The target is molybdenum cofactor biosynthesis protein F.

Target sequence: MTDQNRPADWKHFDDFAAGIATNRLATTDALRGQTFKVTLDTGRTIDLAFTSLDTVAWSEGSEAGADWYEALEVASNVFFINMIFSARPTEDEAFIVNTSTRRVLSVRERVREAGEAPGEPRVAQTWSAGVLGDPSVAPGGIAPAPTRDLIGLTAHYTYSPNHVYEHIYLSSERYAWQNLVGIQRGHGDVDLATTWKFAENQYVFGFREFIIPVASLFFYNWDVMRSTGKFLGVTSQGKIENKPAGARIEKKSRTAYDKDKAPV

Starting minibinder sequence: MSKAEFDAKVDALSKYLSRLEAKAEKHTDDEKLKETIRVLKRLIDDIIEDTSDSAKAKAARQAKLDFIIMVVNKQKDRFDKLLNAKD

Backbone model:
């Protein structure tokens, strides 16, 4: 995407990406030496072998590769797995996996070509529930699915002392944000949002911005009030970057909606 | 699997993958196929080069071997065709 549609004072992805990692949970080597067969509800299958602390071998269809990953244990037996594909440099993928129930949520992202989808965010996301292991054996728990549970909530996300954002969850399709502390102070927007419930007190939230080519994906653990995730975006130099991030969460308020006047 | 069985499979696959790599260099322009072979060759070399005795290191080597076998089985027809190509 050219900068022609971006307001002159709007910050680039790489301007605010510094300092978004201060409040991250520690990465884990707990998956090292394990293999996952992931079968998504779309029928897509990907095999993953966690060959080191930060490298995963993957096989999908007729392709294979070995690429960077990180894993964080975001709740008991729940892992946020963030990986890239060197053979698919415009894409990344996150897997949220409960190794006890075998429930999976996959969020696959692709940076579109500039001008490819006018009027839509530059980054595309595809959300798919699935299962680890043999898909003929029923997993435990409930299947991850879209949710309305966060609509009306205002919350604060502290990535560092110098990077604090407010989110207002407006509807099933939109959220508003503003920067309370940081280089974007005084800036805010309404952008596309997707929210799924992974399990009780566990949500996955993604946004895709209209103004700059950036998207995010975060796992919210309401039991400990932590957000764990990453950004995918295009820098001011035209490079596509995956940037891990994490925040402490503070719930602030909730709009109560009349049933006949509730958001979509 | 015993250590002897593991080592025998690693040796056989290493030789097999070396032949595939050599054939691919001469007989195909399919870059995805060549990249797959390079990934498998790197993984088998990593198994051979890592002599660590820790439980995690052993599990990582087993995961690499299982992955290689799985991919070779998935790609059997393509790999057989490549191995049968005339120099």
């Amino acid at each position: 995407m050219t900068d022609q549609n971006r307001p002159a004072d709007w910050k680039h992805f790489d301007d605010f990406a510094a300092g978004i990692a201060t409040n991250r949970l520690a990465t884990t080597d707990a998956l090292r030496g394990q293999t996952f067969k992931v079968t998504l509800d779309t029928g897509r299958t990907i095999d993953l072998a966690f060959t080191s602390l930060d490298t995963v071998a993957w096989s999908e269809g007729s392709e294979a590769g070995a690429d960077w990953y990180e894993a964080l244990e975001v709740a008991s037996n729940v892992f946020f797995i963030n990986m890239i594909f060197s053979a698919r440099p415009t894409e990344d993928e996150a897997f949220i996996v409960n190794t006890s129930t075998r429930r999976v949520l996959s969020v696959r992202e692709r940076v579109r070509e500039a001008g490819e989808a006018p009027g839509e965010p530059r980054v595309a996301q595809t959300w798919s529930a699935g299962v680890l292991g043999d898909p003929s054996v029923a997993p435990g728990g409930i299947a991850p699915a879209p949710t309305r549970d966060l609509i009306g909530l205002t919350a604060h996300y502290t990535y560092s002392p110098n990077h604090v954002y407010e989110h207002i969850y407006l509807s099933s399709e939109r959220y508003a944000w503003q920067n309370l502390v940081g280089i974007q102070r005084g800036h805010g927007d309404v952008d596309l949002a997707t929210t799924w419930k992974f399990a009780e007190n566990q949500y996955v939230f993604g946004f895709r911005e209209f103004i700059i080519p950036v998207a995010s994906l975060f796992f919210y653990n309401w039991d400990v009030m932590r957000s764990t995730g990453k950004f995918l975006g295009v820098t001011s130099q035209g490079k596509i970057e995956n940037k891990p991030a994490g925040a402490r969460i503070e719930k602030k308020s909730r709009t109560a909606y009349d049933k006949d006047k509730a958001p979509v | 699997m015993s250590k002897a069985e593991f080592d025998a499979k690693v040796d056989a696959l290493s030789k097999y993958l070396s032949r595939l790599e050599a054939k691919a260099e001469k007989h195909t322009d399919d870059e995805k196929l060549k990249e797959t072979i390079r990934v498998l060759k790197r993984l088998i070399d990593d198994i051979i080069e890592d002599t660590s005795d820790s439980a995690k290191a052993k599990a990582a080597r087993q995961a690499k071997l299982d992955f290689i076998i799985m991919v070779v089985n998935k790609q059997k027809d393509r790999f057989d065709k490549l191995l049968n190509a005339k120099d």

Every binding outcome here is computed from predicted structures, and nothing is measured.

If T to V at position 36 is engineered into the starting binder, the target is predicted to find it a tighter partner. On helix 2, T36 rests against target A64, whereas V36 also reaches target E63. Exchanging a hydroxyl for a methyl group probably suits the nonpolar parts of these strand residues. This design becomes the template, the best design so far, on which further mutations are made.

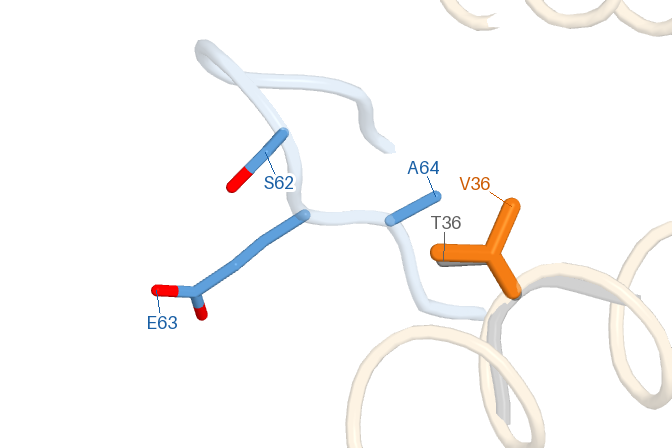
T to V at binder position 36, with the old side chain in gray, the new one in orange and target S62, E63 and A64 in blue. The close-ups each come from a single predicted structure, whose polar contacts are dashed; some don't hold up in repeat predictions, and the text doesn't count them.

When K to E at position 32 and Q to H at position 75 are put into the template, predicted affinity falls sharply. In the template, K32 on helix 2 forms a salt bridge with target E63, and Q75 on helix 3 hydrogen-bonds to the backbone of target G61. The new design cannot be placed reliably on the target, and this pairing does not show which mutation is responsible. Neither is kept.

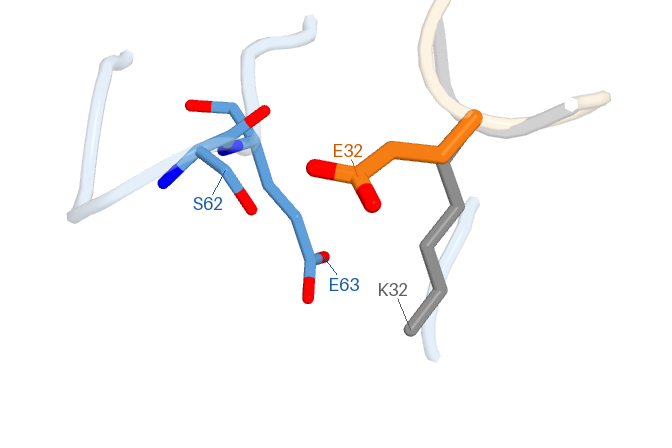
K to E at binder position 32, laid onto the template's pose beside target S62 and E63.

For the binder carrying V to I at position 39 and K to Y at position 56, modelled association is strongly disfavored relative to the template. Binder V39 on helix 2 lies against target G65, while K56 on helix 3 only grazes target D29, A30 and R32. No dependable binding arrangement emerges after the change. Either bulkier side chain might fit poorly, but their effects cannot be separated, and the template stands.

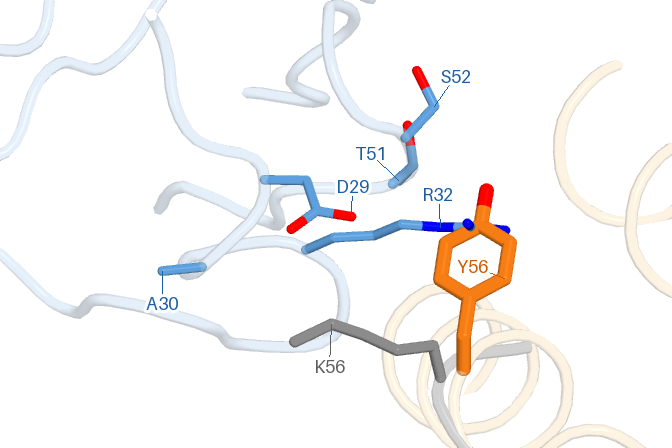
K to Y at binder position 56, laid onto the template's pose near target D29, A30, R32, T51 and S52.

The M to N mutation at position 70 is predicted to reduce affinity greatly. Binder M70, on helix 3, leans on target D47, and with asparagine the binder's placement becomes uncertain. A shorter, polar side chain may be unable to reproduce methionine's packing against this strand. M70 stays.

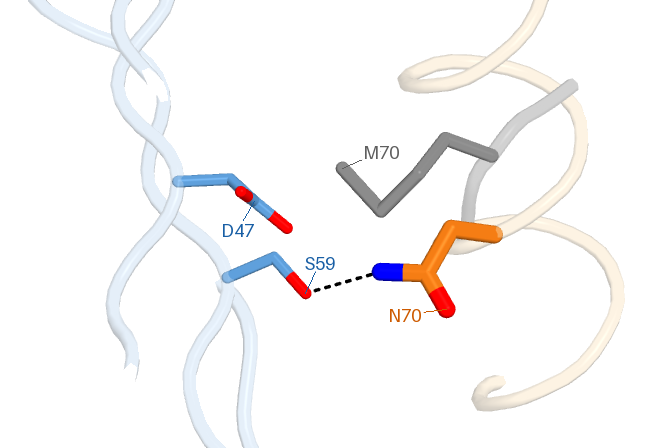
M to N at binder position 70, with target D47 and S59.

Combining E to K at position 35 with Q to E at position 75 brings a predicted loss in complex formation. On helix 2, E35 skims target A64, and K35 adds only glancing contact with target S86 and A87. Binder E75 stays near target G61 and S62 but loses the hydrogen bond to the G61 backbone. Unlike glutamine, glutamate has no side-chain donor for a backbone carbonyl, which could contribute, although K35 may also matter. Both mutations are dropped.

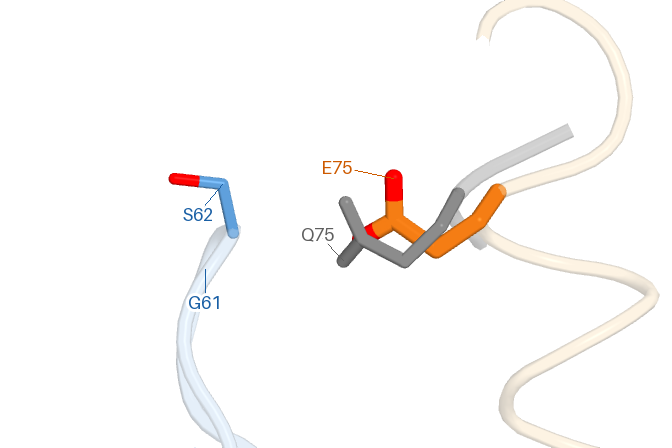
Q to E at binder position 75, with target G61 and S62.

If A to V at position 57 and R to Y at position 78 are engineered into the template, the target is expected to find it a much looser partner. Both lie on helix 3, where binder A57 brushes target R32 and binder R78 hydrogen-bonds to the backbone of target S62. Neither replacement holds a consistent contact, although binder K56 gains a salt bridge with target D29. Losing arginine's long, flexible donor is a plausible cause, but the valine cannot be excluded. The template is unchanged.

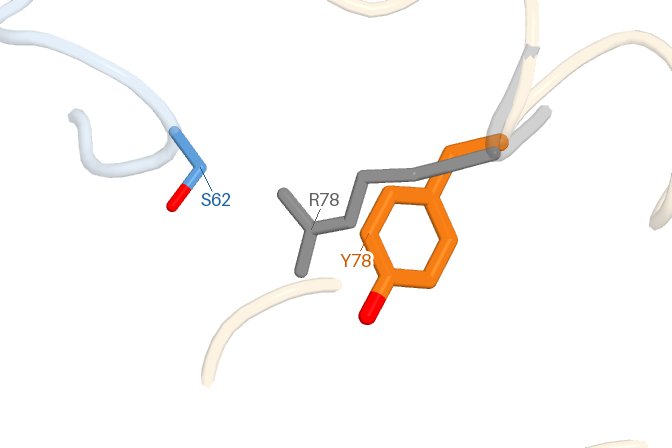
R to Y at binder position 78, with target S62.

When Q to H at position 75 is introduced alone, predicted affinity drops steeply. Glutamine's hydrogen bond to the backbone of target G61 gives way to a complex with no well-defined geometry, perhaps because the rigid ring cannot present a donor in the same place. This mutation could by itself account for the earlier loss seen alongside K to E at position 32. Q75 is retained.

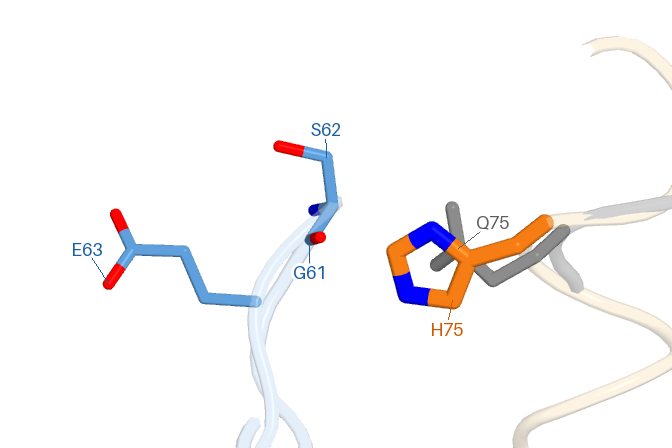
Q to H at binder position 75, laid onto the template's pose beside target G61, S62 and E63.

For the binder carrying M to F at position 70, computed association is far less favorable than for the template. Methionine fits against target D47, but the phenylalanine design has no trustworthy docking. Since both a small polar residue and a large aromatic one fare badly, the site probably depends on methionine's slender, flexible shape as well as its nonpolar character. M70 again stays.

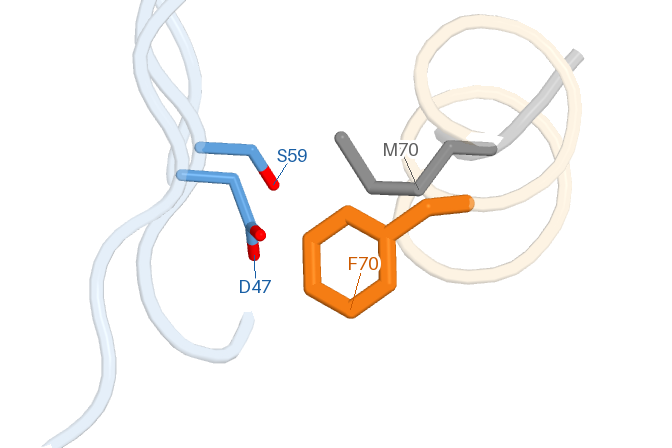
M to F at binder position 70, with target D47 and S59.

The mutations K to E at position 32 and K to A at position 64 together greatly enhance predicted affinity. Binder E32 gives up the salt bridge to target E63 and hydrogen-bonds to target S62, packing against both despite the nearby like charge of E63. On helix 3, K64 rests on target T51, which the smaller alanine hardly reaches. Elsewhere, binder L43 now meets target A57, binder A60 meets target T51, and binder K56 forms a salt bridge with target D29. Binder Q75 shifts its hydrogen bond from the backbone of target G61 to that of S62. Removing the long lysine at position 64 may let the helices settle closer, though this design isolates neither mutation. Both are carried into the new template.

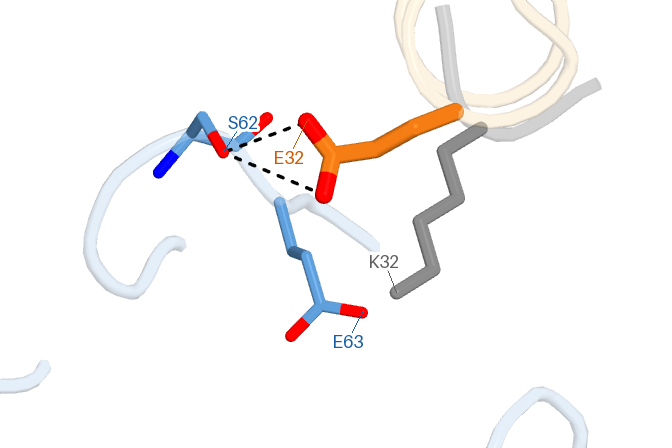
K to E at binder position 32, with target S62 and E63.

For A to H at position 60, the predicted consequence is a large loss in complex formation. Binder A60 on helix 3 sits against target T51, and with histidine no convincing complex is found. The ring is probably too large for a space that suits a methyl group. A60 is kept.

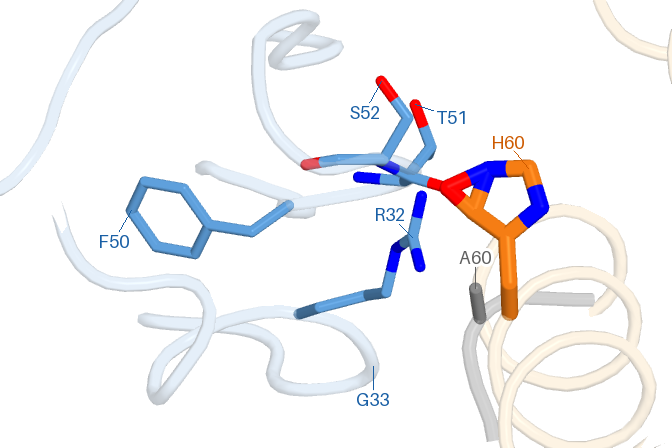
A to H at binder position 60, with target R32, G33, F50, T51 and S52.

If Q to N at position 75 is engineered into the template, the target is predicted to find it an essentially unchanged partner. Glutamine hydrogen-bonds to the backbone of target S62, whereas the shorter asparagine makes no lasting contact. That bond appears dispensable here, so histidine's penalty in the earlier template may reflect its shape or a different seating of the binder. The template keeps Q75.

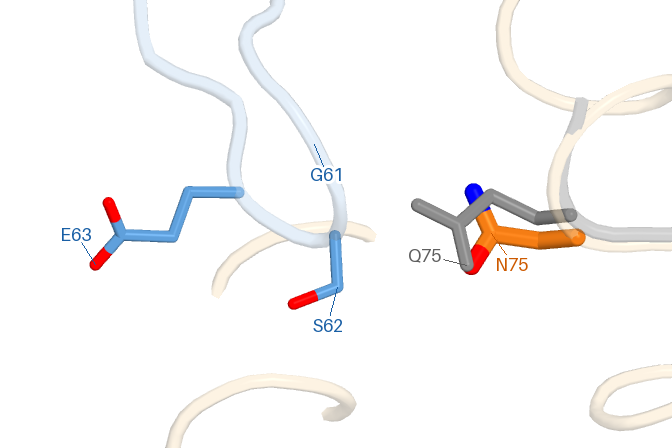
Q to N at binder position 75, with target G61, S62 and E63.

When K to E at position 56 is put into the template, predicted affinity holds about level. Binder K56 engages target D29 through packing, a salt bridge and a backbone hydrogen bond, while E56 merely brushes target R32. Binder A60 also loses its packing on target T51. The contacts do not explain why these losses cost so little. The mutation is not adopted.

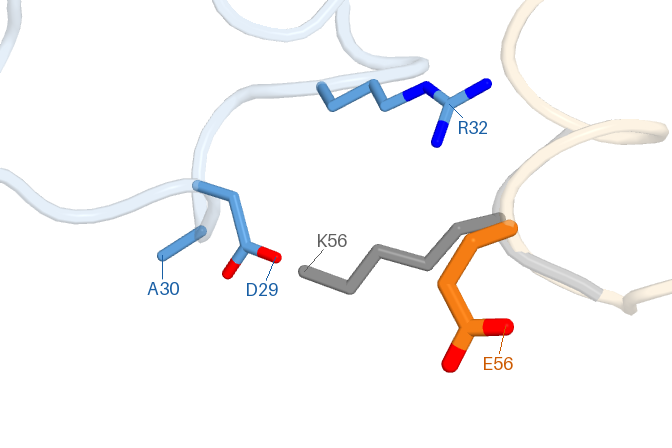
K to E at binder position 56, with target D29, A30 and R32.

For the binder carrying A to S at position 57 and A to V at position 63, modelled association is on par with the template. Binder S57, like the alanine, scarcely meets target R32. On helix 3, V63 extends alanine's contact with target G33 to Q34 and T35. Binder K56 and A60 gain packing against target R32, but K56 stops packing against target D29 and binder R78 loses its bond to target S62. These gains and losses may cancel, and neither mutation is kept.

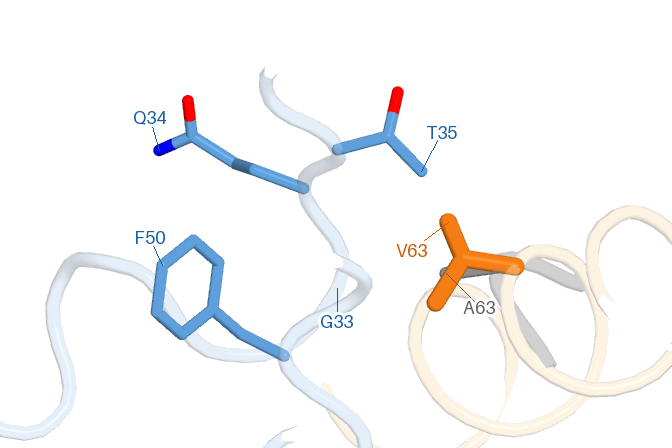
A to V at binder position 63, with target G33, Q34, T35 and F50.

The mutations E to K at position 32 and A to S at position 57 are together roughly neutral for predicted affinity. Binder K32 trades the hydrogen bond to target S62 for its former salt bridge with target E63, and S57 remains at the fringe of target R32. Binder K56 gains packing on target R32 and loses its salt bridge to target D29. Tolerance of lysine at position 32 suggests that the earlier gain comes mainly from K to A at position 64, although the accompanying serine prevents a clean test. The template is retained.

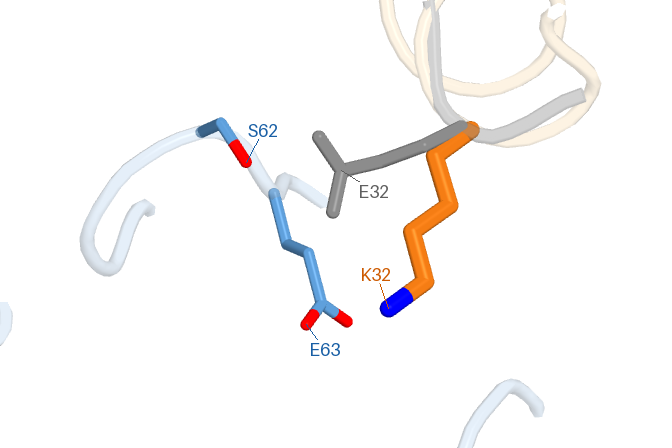
E to K at binder position 32, with target S62 and E63.

The best design overall carries K to E at position 32, T to V at position 36 and K to A at position 64. It is predicted to bind far better than the starting binder, with a confidently modelled interface.

Final sequence: MSKAEFDAKVDALSKYLSRLEAKAEKHTDDEELKEVIRVLKRLIDDIIEDTSDSAKAKAARQAALDFIIMVVNKQKDRFDKLLNAKD

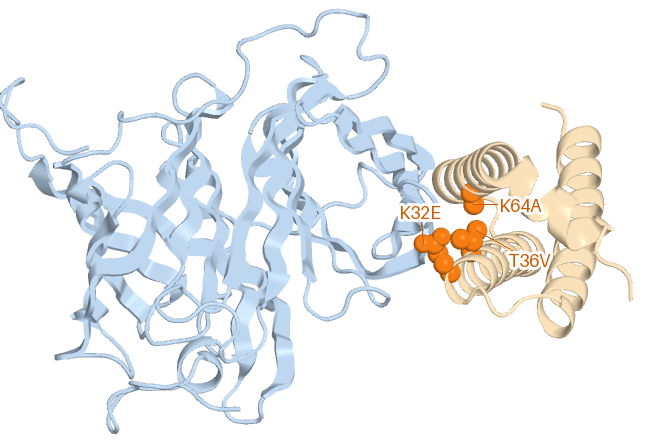
The final complex, with the target in pale blue, the binder in pale orange and the side chains that differ from the start as orange spheres.

The predictions favor a binder whose helices 2 and 3 lie closely against the target's strands through nonpolar side chains. On helix 2, V36 covers target E63 and A64, V39 meets target G65, and L43 meets target A57. On helix 3, F67 spans target A49, A57, W58 and S59, although neither it nor L43 is varied. Flexible methionine is preferred at binder position 70, against target D47, and small residues appear best at positions 60 and 64, near target T51.

Polar binder residues complete the modelled interface, with K74 bonding to target S59, and Q75 and R78 to the backbone of target S62. In the final template, the predictions tolerate either charge at positions 32 and 56, asparagine at 75, and serine at 57 together with valine at 63. They argue against histidine at 60 or 75 and against asparagine or phenylalanine at 70. The binder combinations I39 with Y56, V57 with Y78, and K35 with E75 are also disfavored, though only as tested in pairs.